Side-chain replacements in a minibinder against a bacterial (2Fe-2S)-binding protein

The target is a bacterial protein of the kind that binds a (2Fe-2S) iron-sulfur cluster.

Target sequence: MRTYTVEVEGFEPFAIDEGAKLALAIERAGIDISHRCGGNARCTTCRVAFLSKEPPMGAKEHDCLEEDGVLGEFRLSCQIRADRDMRVRVLMRASEQGWDPGVELEP

The starting binder is a helical minibinder of 81 residues: GEDFELSEEDLEIARELHELYRLMQPRKAKKILEEKGISYDKLGDMFAAYILRRNPKVKMPLKELRRRQKRRVRRFFRFLQ

Co-folded model of the target and the binder:
């Protein structure tokens, strides 16, 4: 199984398996990323900013961000499956926001 | 006529409520609706106007945009936590 490296700004890098959900891998690495809707692109609490070249955006993520007028402002990590090394900043940590991370993420 | 254009005050309220929607904060949003006397139906129209203000290139017909926002509002409040 091919793996890639994820670096979340301010945290130790970790490995992610190819095709794994970025939001879930970040959470499993001990980082309290928000996912209030459970990774269904219904909220935007799983926001990340890419510090490296962004992967392609799928239609579900694109349509959500475009309809809400925030296309290009951030990415939804719950809609990203690993296909490269990634360096990102987590924009909404649950502890910093003062809320529960949300509905359990599915693989 | 259509009450689609919002005052600057109503646009700011729409912006705040839309942010709470995107953050999945239905309890906080509901408190604002009750304080301001805003129905779910009116909130849907407020969201449609706000979205068009932010993204005037959206391709969806206005009637469909309004319908979608009203459905999103109803679904949002069904998932109060």
């Amino acid at each position: 199984m091919r793996t890639y490296t994820v670096e979340v700004e301010g945290f130790e890098p970790f490995a992610i398996d190819e095709g794994a959900k970025l939001a879930l891998a970040i959470e499993r690495a001990g980082i309290d990323i928000s996912h209030r809707c459970g990774g269904n692109a219904r909220c935007t609490t799983c926001r990340v900013a890419f510090l490296s070249k962004e992967p392609p955006m799928g239609a579900k993520e694109h349509d959500c961000l475009e309809e809400d007028g925030v296309l290009g402002e951030f990415r939804l990590s719950c809609q990203i499956r690993a296909d490269r090394d990634m360096r990102v900043r987590v924009l909404m940590r649950a502890s910093e926001q003062g809320w529960d991370p949300g509905v359990e993420l599915e693989p | 006529g259509e009450d689609f254009e919002l005052s600057e005050e109503d646009l700011e309220i729409a912006r705040e409520l839309h942010e709470l929607y995107r953050l999945m904060q239905p309890r906080k949003a509901k408190k604002i609706l009750e304080e301001k006397g805003i129905s779910y139906d009116k909130l849907g129209d407020m969201f449609a106007a706000y979205i068009l203000r932010r993204n005037p290139k959206v391709k969806m017909p206005l009637k469909e945009l309004r319908r979608r926002q009203k459905r999103r509002v109803r679904r949002f409040f069904r998932f109060l936590q």

The site on the target includes an acidic helical stretch (E66, E67 and D68) and loops bearing R36, C37, R42, C43, T44, T45, R47, M92 and W99. All structures and binding effects described here are computed, not measured. Each variant is made from and compared with the best design so far, called the reference.

Binder Y21, in helix 1, only grazes target R42. Would Y21K be a gain or a loss for binding?

Result: Neither one, by prediction, so the starting design remains the reference. K21 forms a salt bridge with target D68, but binder R22 stops packing against target T44, and the two effects may cancel.

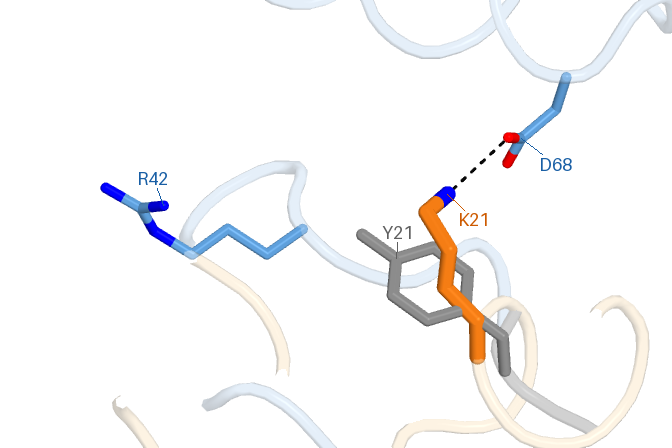
Y21K near target R42 and D68, with the old side chain gray, the new one orange and target residues blue. Dashes in these pictures mark polar contacts in a single prediction; the text follows the consensus of the predictions, so the two can differ.

Binder R22 shares a backbone hydrogen bond with target T44 and lies near target R47. Binder Q25 rests on target W99, binder R54 hydrogen-bonds to the target's G69 backbone, and binder V58 has no lasting contact. Does R22Q + Q25L + R54I + V58M weaken or strengthen the grip?

Result: It strengthens the predicted grip and becomes the reference. Q22 keeps the T44 bond and adds another, L25 rests on W99, and I54 and M58 skim target D68 and E67, respectively. Less repulsion from R47 and a greasier partner for W99 may help, but no single replacement can be credited.

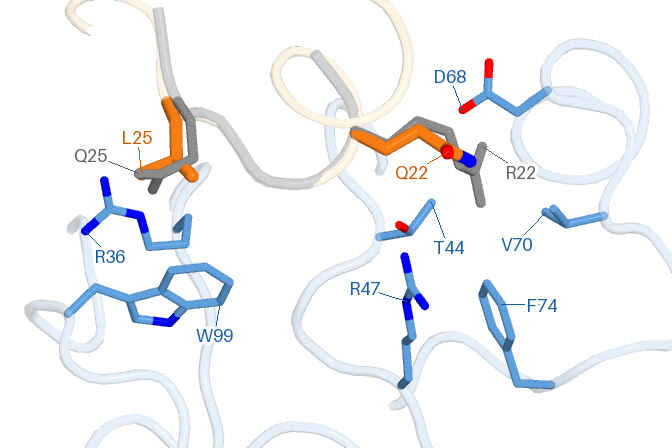
R22Q and Q25L with target T44, R47, D68 and W99.

Binder L23 nestles against target T45, M92 and W99. In binder helix 4, R68 pairs with target E67, R75 leans on target R42, and F79 has no stable partner. Will the target be bound less tightly after L23R + R68E + R75G + F79Y?

Result: Yes, far less tightly in the prediction, and the reference stays. No reliable bound arrangement emerges. Reversing the charge beside acidic E67 is one plausible cause among several.

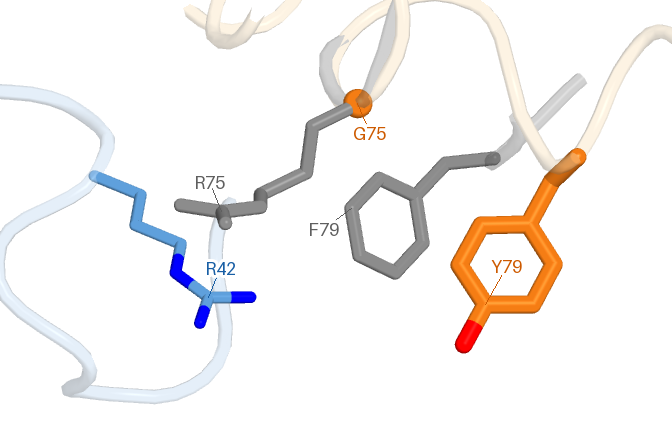
F79Y and R75G laid onto the reference pose, with target R42.

Binder R72, in helix 4, forms salt bridges with target E67 and D68. Is the R72H variant predicted to bind more strongly?

Result: No, it appears to bind far more weakly and is dropped. Its placement on the target is uncertain. Histidine, shorter and mostly uncharged, probably cannot bridge those carboxylates.

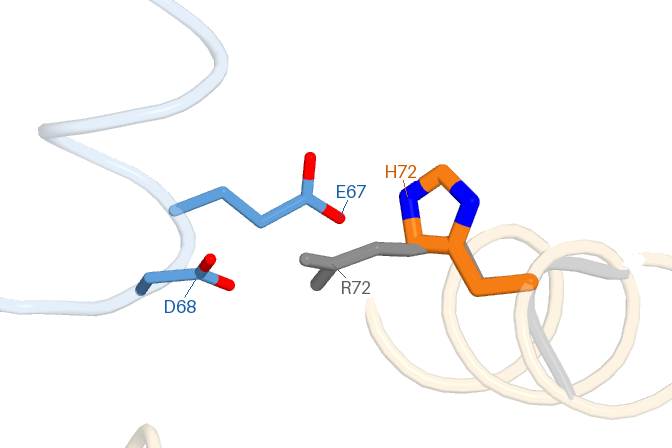
R72H laid onto the reference pose, with target E67 and D68.

Binder H18 lies against target D68, binder L23 against target T45, M92 and W99, and binder R75 against target R42, while binder L65 brushes target E67. Is H18S + L23I + L65R + R75K bad news for binding?

Result: Yes, predicted binding suffers greatly, and the reference holds. Without a trustworthy model of the complex, the contacts cannot assign blame.

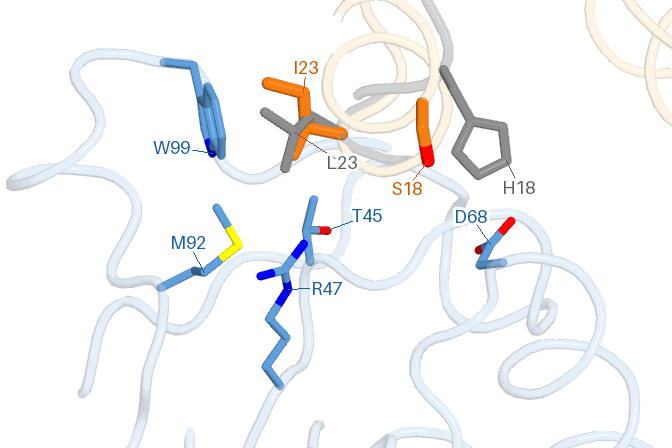
L23I and H18S with target T45, R47, D68, M92 and W99.

Binder L23 meets target T45, M92 and W99 from the end of helix 1. Would L23I alone be a gain or a loss?

Result: A predicted loss, so leucine stays. I23 touches the same residues, but the hydrogen bond from binder Q69 to target E67 disappears, despite new packing by binder I54 and M58. Branching nearer the backbone may disturb the fit.

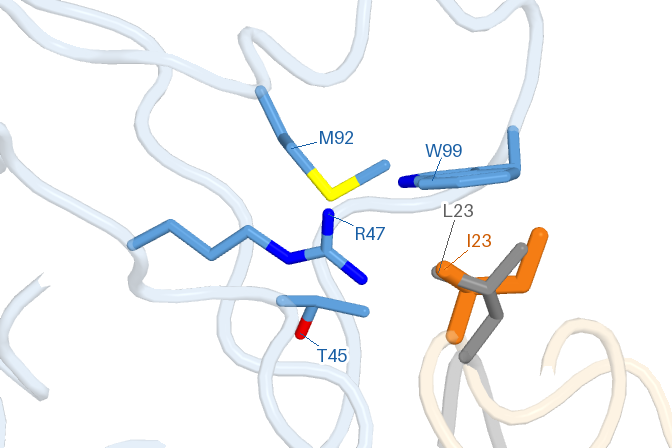
L23I with target T45, R47, M92 and W99.

Binder P26, in helix 2, makes no sustained contact, and binder I54, in helix 3, just reaches target D68. Does P26A + I54R weaken or strengthen the grip?

Result: It weakens the computed grip sharply and is discarded. No dependable docking is found. Since the starting design accommodates R54, losing proline's rigidity is a reasonable suspect, though unproven.

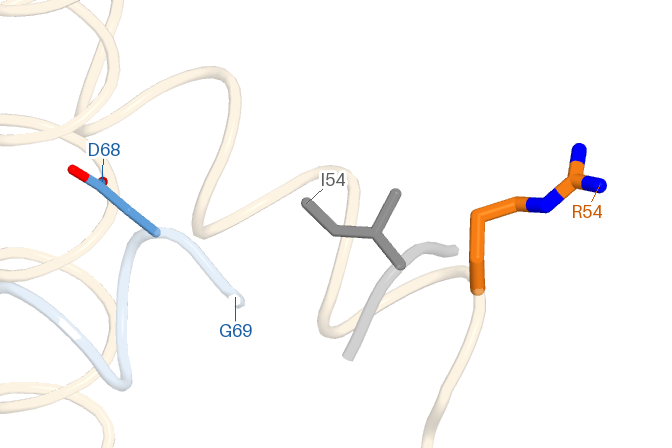
I54R laid onto the reference pose, with target D68 and G69.

Binder loop residue M24 covers target R36, C37 and C43 and makes a backbone hydrogen bond with R36. Binder R68 pairs with target E67. Will the target be bound less tightly after M24Q + R68K?

Result: Yes, modelled binding is far looser, and neither replacement is kept. The binder cannot be placed with confidence. Polar glutamine may suit the cysteine-bearing surface poorly, or lysine may engage E67 less well.

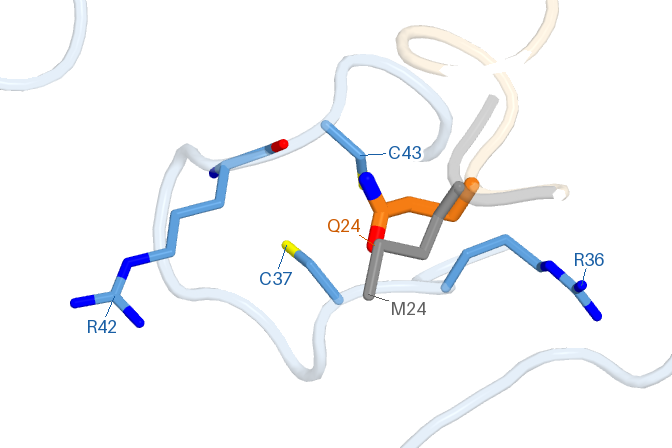
M24Q laid onto the reference pose, with target R36, C37, R42 and C43.

Binder Q22, in helix 1, makes backbone hydrogen bonds with target T44 and touches target D68. Is the Q22M variant predicted to bind more strongly?

Result: Yes, it appears to, and it becomes the reference. M22 keeps those contacts and also packs against T44. New hydrogen bonds link binder H18 to target D68 and binder L23 to target R36. A flexible, nonpolar side chain probably seats this helix end more snugly.

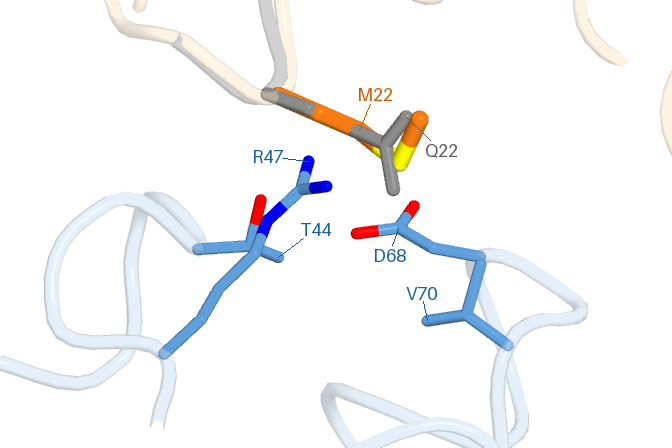
Q22M with target T44, R47, D68 and V70.

Binder L23 now has a backbone hydrogen bond with target R36, alongside its packing against target T45, M92 and W99. Is L23R bad news for binding?

Result: Yes, computed binding suffers severely, and the reference is unchanged. No convincing complex is predicted. A positive charge may be hard to accommodate on this largely nonpolar patch near target R47, at least in this design.

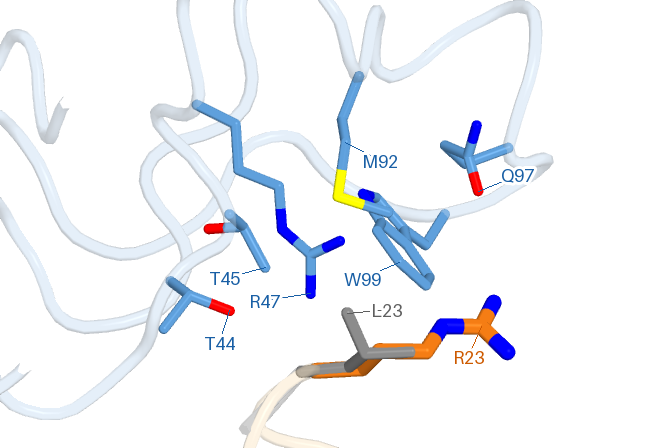
L23R laid onto the reference pose, with target T45, R47, M92 and W99.

Binder Y21 lightly touches target R42 and D68, and binder loop residue M58 skims target E66 and E67. Would Y21R + M58Y be a gain or a loss?

Result: A predicted gain, and both enter the reference. R21 remains marginal, whereas Y58 packs against E66 and E67 and hydrogen-bonds to E67. Binder H18 moves its hydrogen bond to the backbone of D68. Tyrosine's ring and hydroxyl offer a plausible explanation, but neither replacement is tested alone.

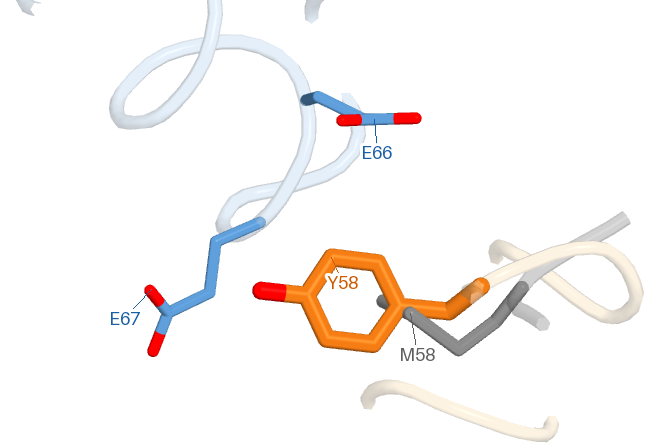
M58Y with target E66 and E67.

Binder M24 covers target R36, C37, R42 and C43, and binder I51 grazes target E67. Binder R72 bridges target E67 and D68, while binder R75 leans on target R42. Does M24V + I51R + R72P + R75Q weaken or strengthen the grip?

Result: It greatly weakens the expected grip and is set aside. The binding geometry is unresolved. Proline cannot form the salt bridges and may distort helix 4, although the other replacements could contribute.

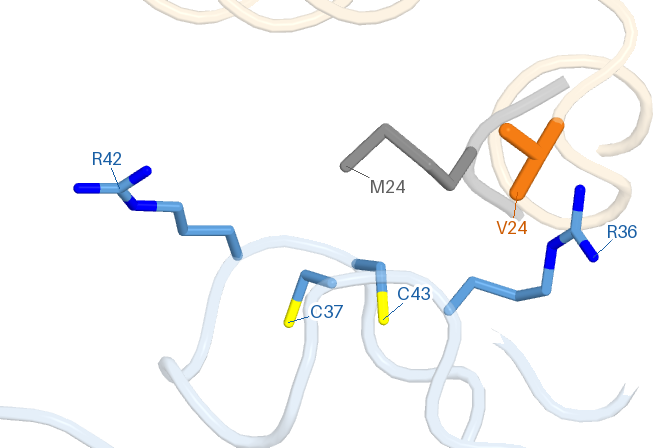
M24V with target R36, C37, R42 and C43.

Binder Q69, in helix 4, hydrogen-bonds to target E67. Will the target be bound less tightly after Q69R?

Result: Yes, far less tightly by computation, so glutamine stays. R69 finds no steady partner, and binder N55 and Y58 lose contacts with target E66. Binder R21 and R71 gain salt bridges, which apparently cannot compensate. Arginine may be too long for this spot, despite its complementary charge.

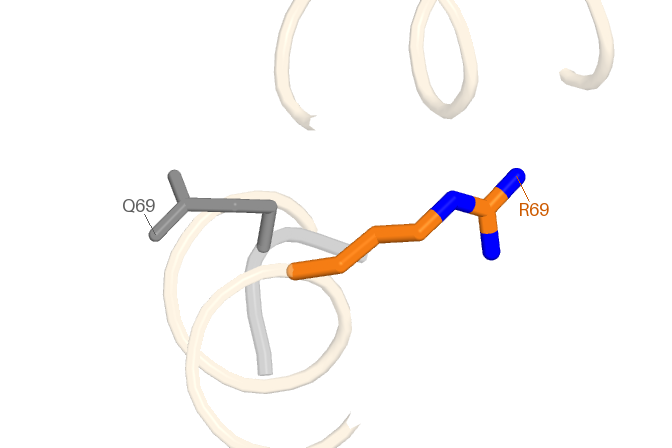
Q69R with the old binder laid onto the new pose and no target residue near enough to draw.

Binder L23 still contacts target R36, T45, M92 and W99, now in a reference carrying R21 and Y58. Is the L23R variant predicted to bind more strongly here?

Result: No, it appears comparable and is not adopted. R23 packs against M92 and W99, close to the positive charge of target R47. Binder R21 gains a hydrogen bond to the target's R42 backbone and a salt bridge with target D68. The presence of R21 and Y58 may let this interface absorb a replacement that the earlier one cannot.

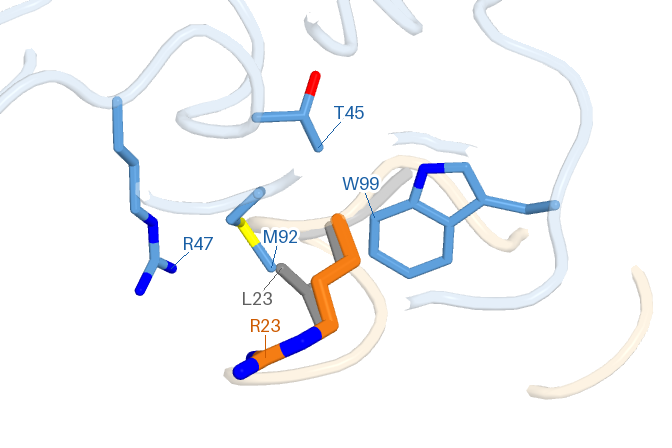
L23R with target T45, R47, M92 and W99.

In the reference, binder R21 only brushes target R42 and D68. Is R21K bad news for binding?

Result: Yes, predicted binding drops steeply, and arginine stays. K21 bonds to the R42 backbone and pairs with D68, but binder M22 loses its hydrogen bonds and packing with target T44, meeting target T45 and M92 instead. Lysine may draw its neighbor away from T44. In the neutral Y21K variant, those backbone bonds are not disrupted.

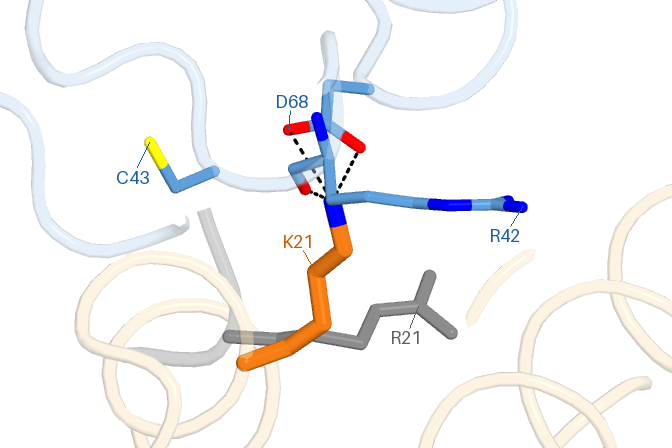
R21K with target R42, C43 and D68.

Binder H18, in helix 1, sits against target D68 and hydrogen-bonds to its backbone. Would H18W be a gain or a loss?

Result: A large predicted loss, and the reference stands. W18 still touches D68 but lacks the hydrogen bond, and the binder shifts. Binder R21 gains polar contacts while binder M22 loses its hold on target T44. The bulky indole probably displaces helix 1.

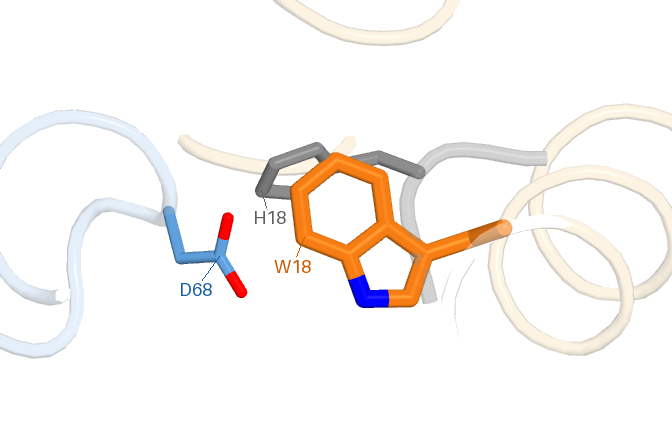
H18W with target D68.

The best design overall carries Y21R + R22M + Q25L + R54I + V58Y relative to the start. It is predicted to bind far better, with a confidently modelled interface.

Final sequence: GEDFELSEEDLEIARELHELRMLMLPRKAKKILEEKGISYDKLGDMFAAYILRINPKYKMPLKELRRRQKRRVRRFFRFLQ

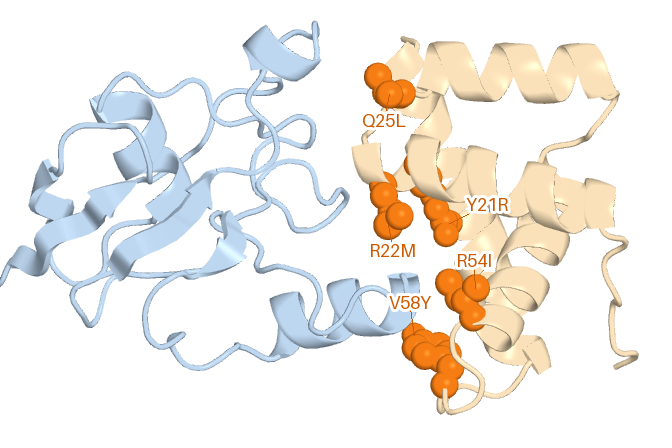
The whole final complex, with the target pale blue, the binder pale orange and side chains that differ from the start as orange spheres.

On the target's loops, the predictions favor a nonpolar run at binder positions 22 to 25: methionine against target T44, leucine against target T45, M92 and W99, methionine over target C37 and C43, and another leucine on W99. Backbone hydrogen bonds with target T44 and R36 secure this run. Around the target's acidic E66 to D68, they favor arginines at binder positions 68 and 72, with hydrogen bonds from binder H18, N55, Y58 and Q69. Support for positions 24, 25, 58 and 68 rests on contacts and combined replacements, and for position 55 on contacts alone.

In the binder, the predictions disfavor tryptophan at 18, isoleucine at 23, arginine at 69 and histidine at 72. Lysine at 21 and arginine at 23 are neutral or very costly, depending on the surrounding design. An extra salt bridge appears to be a poor trade for losing the backbone bonds with target T44.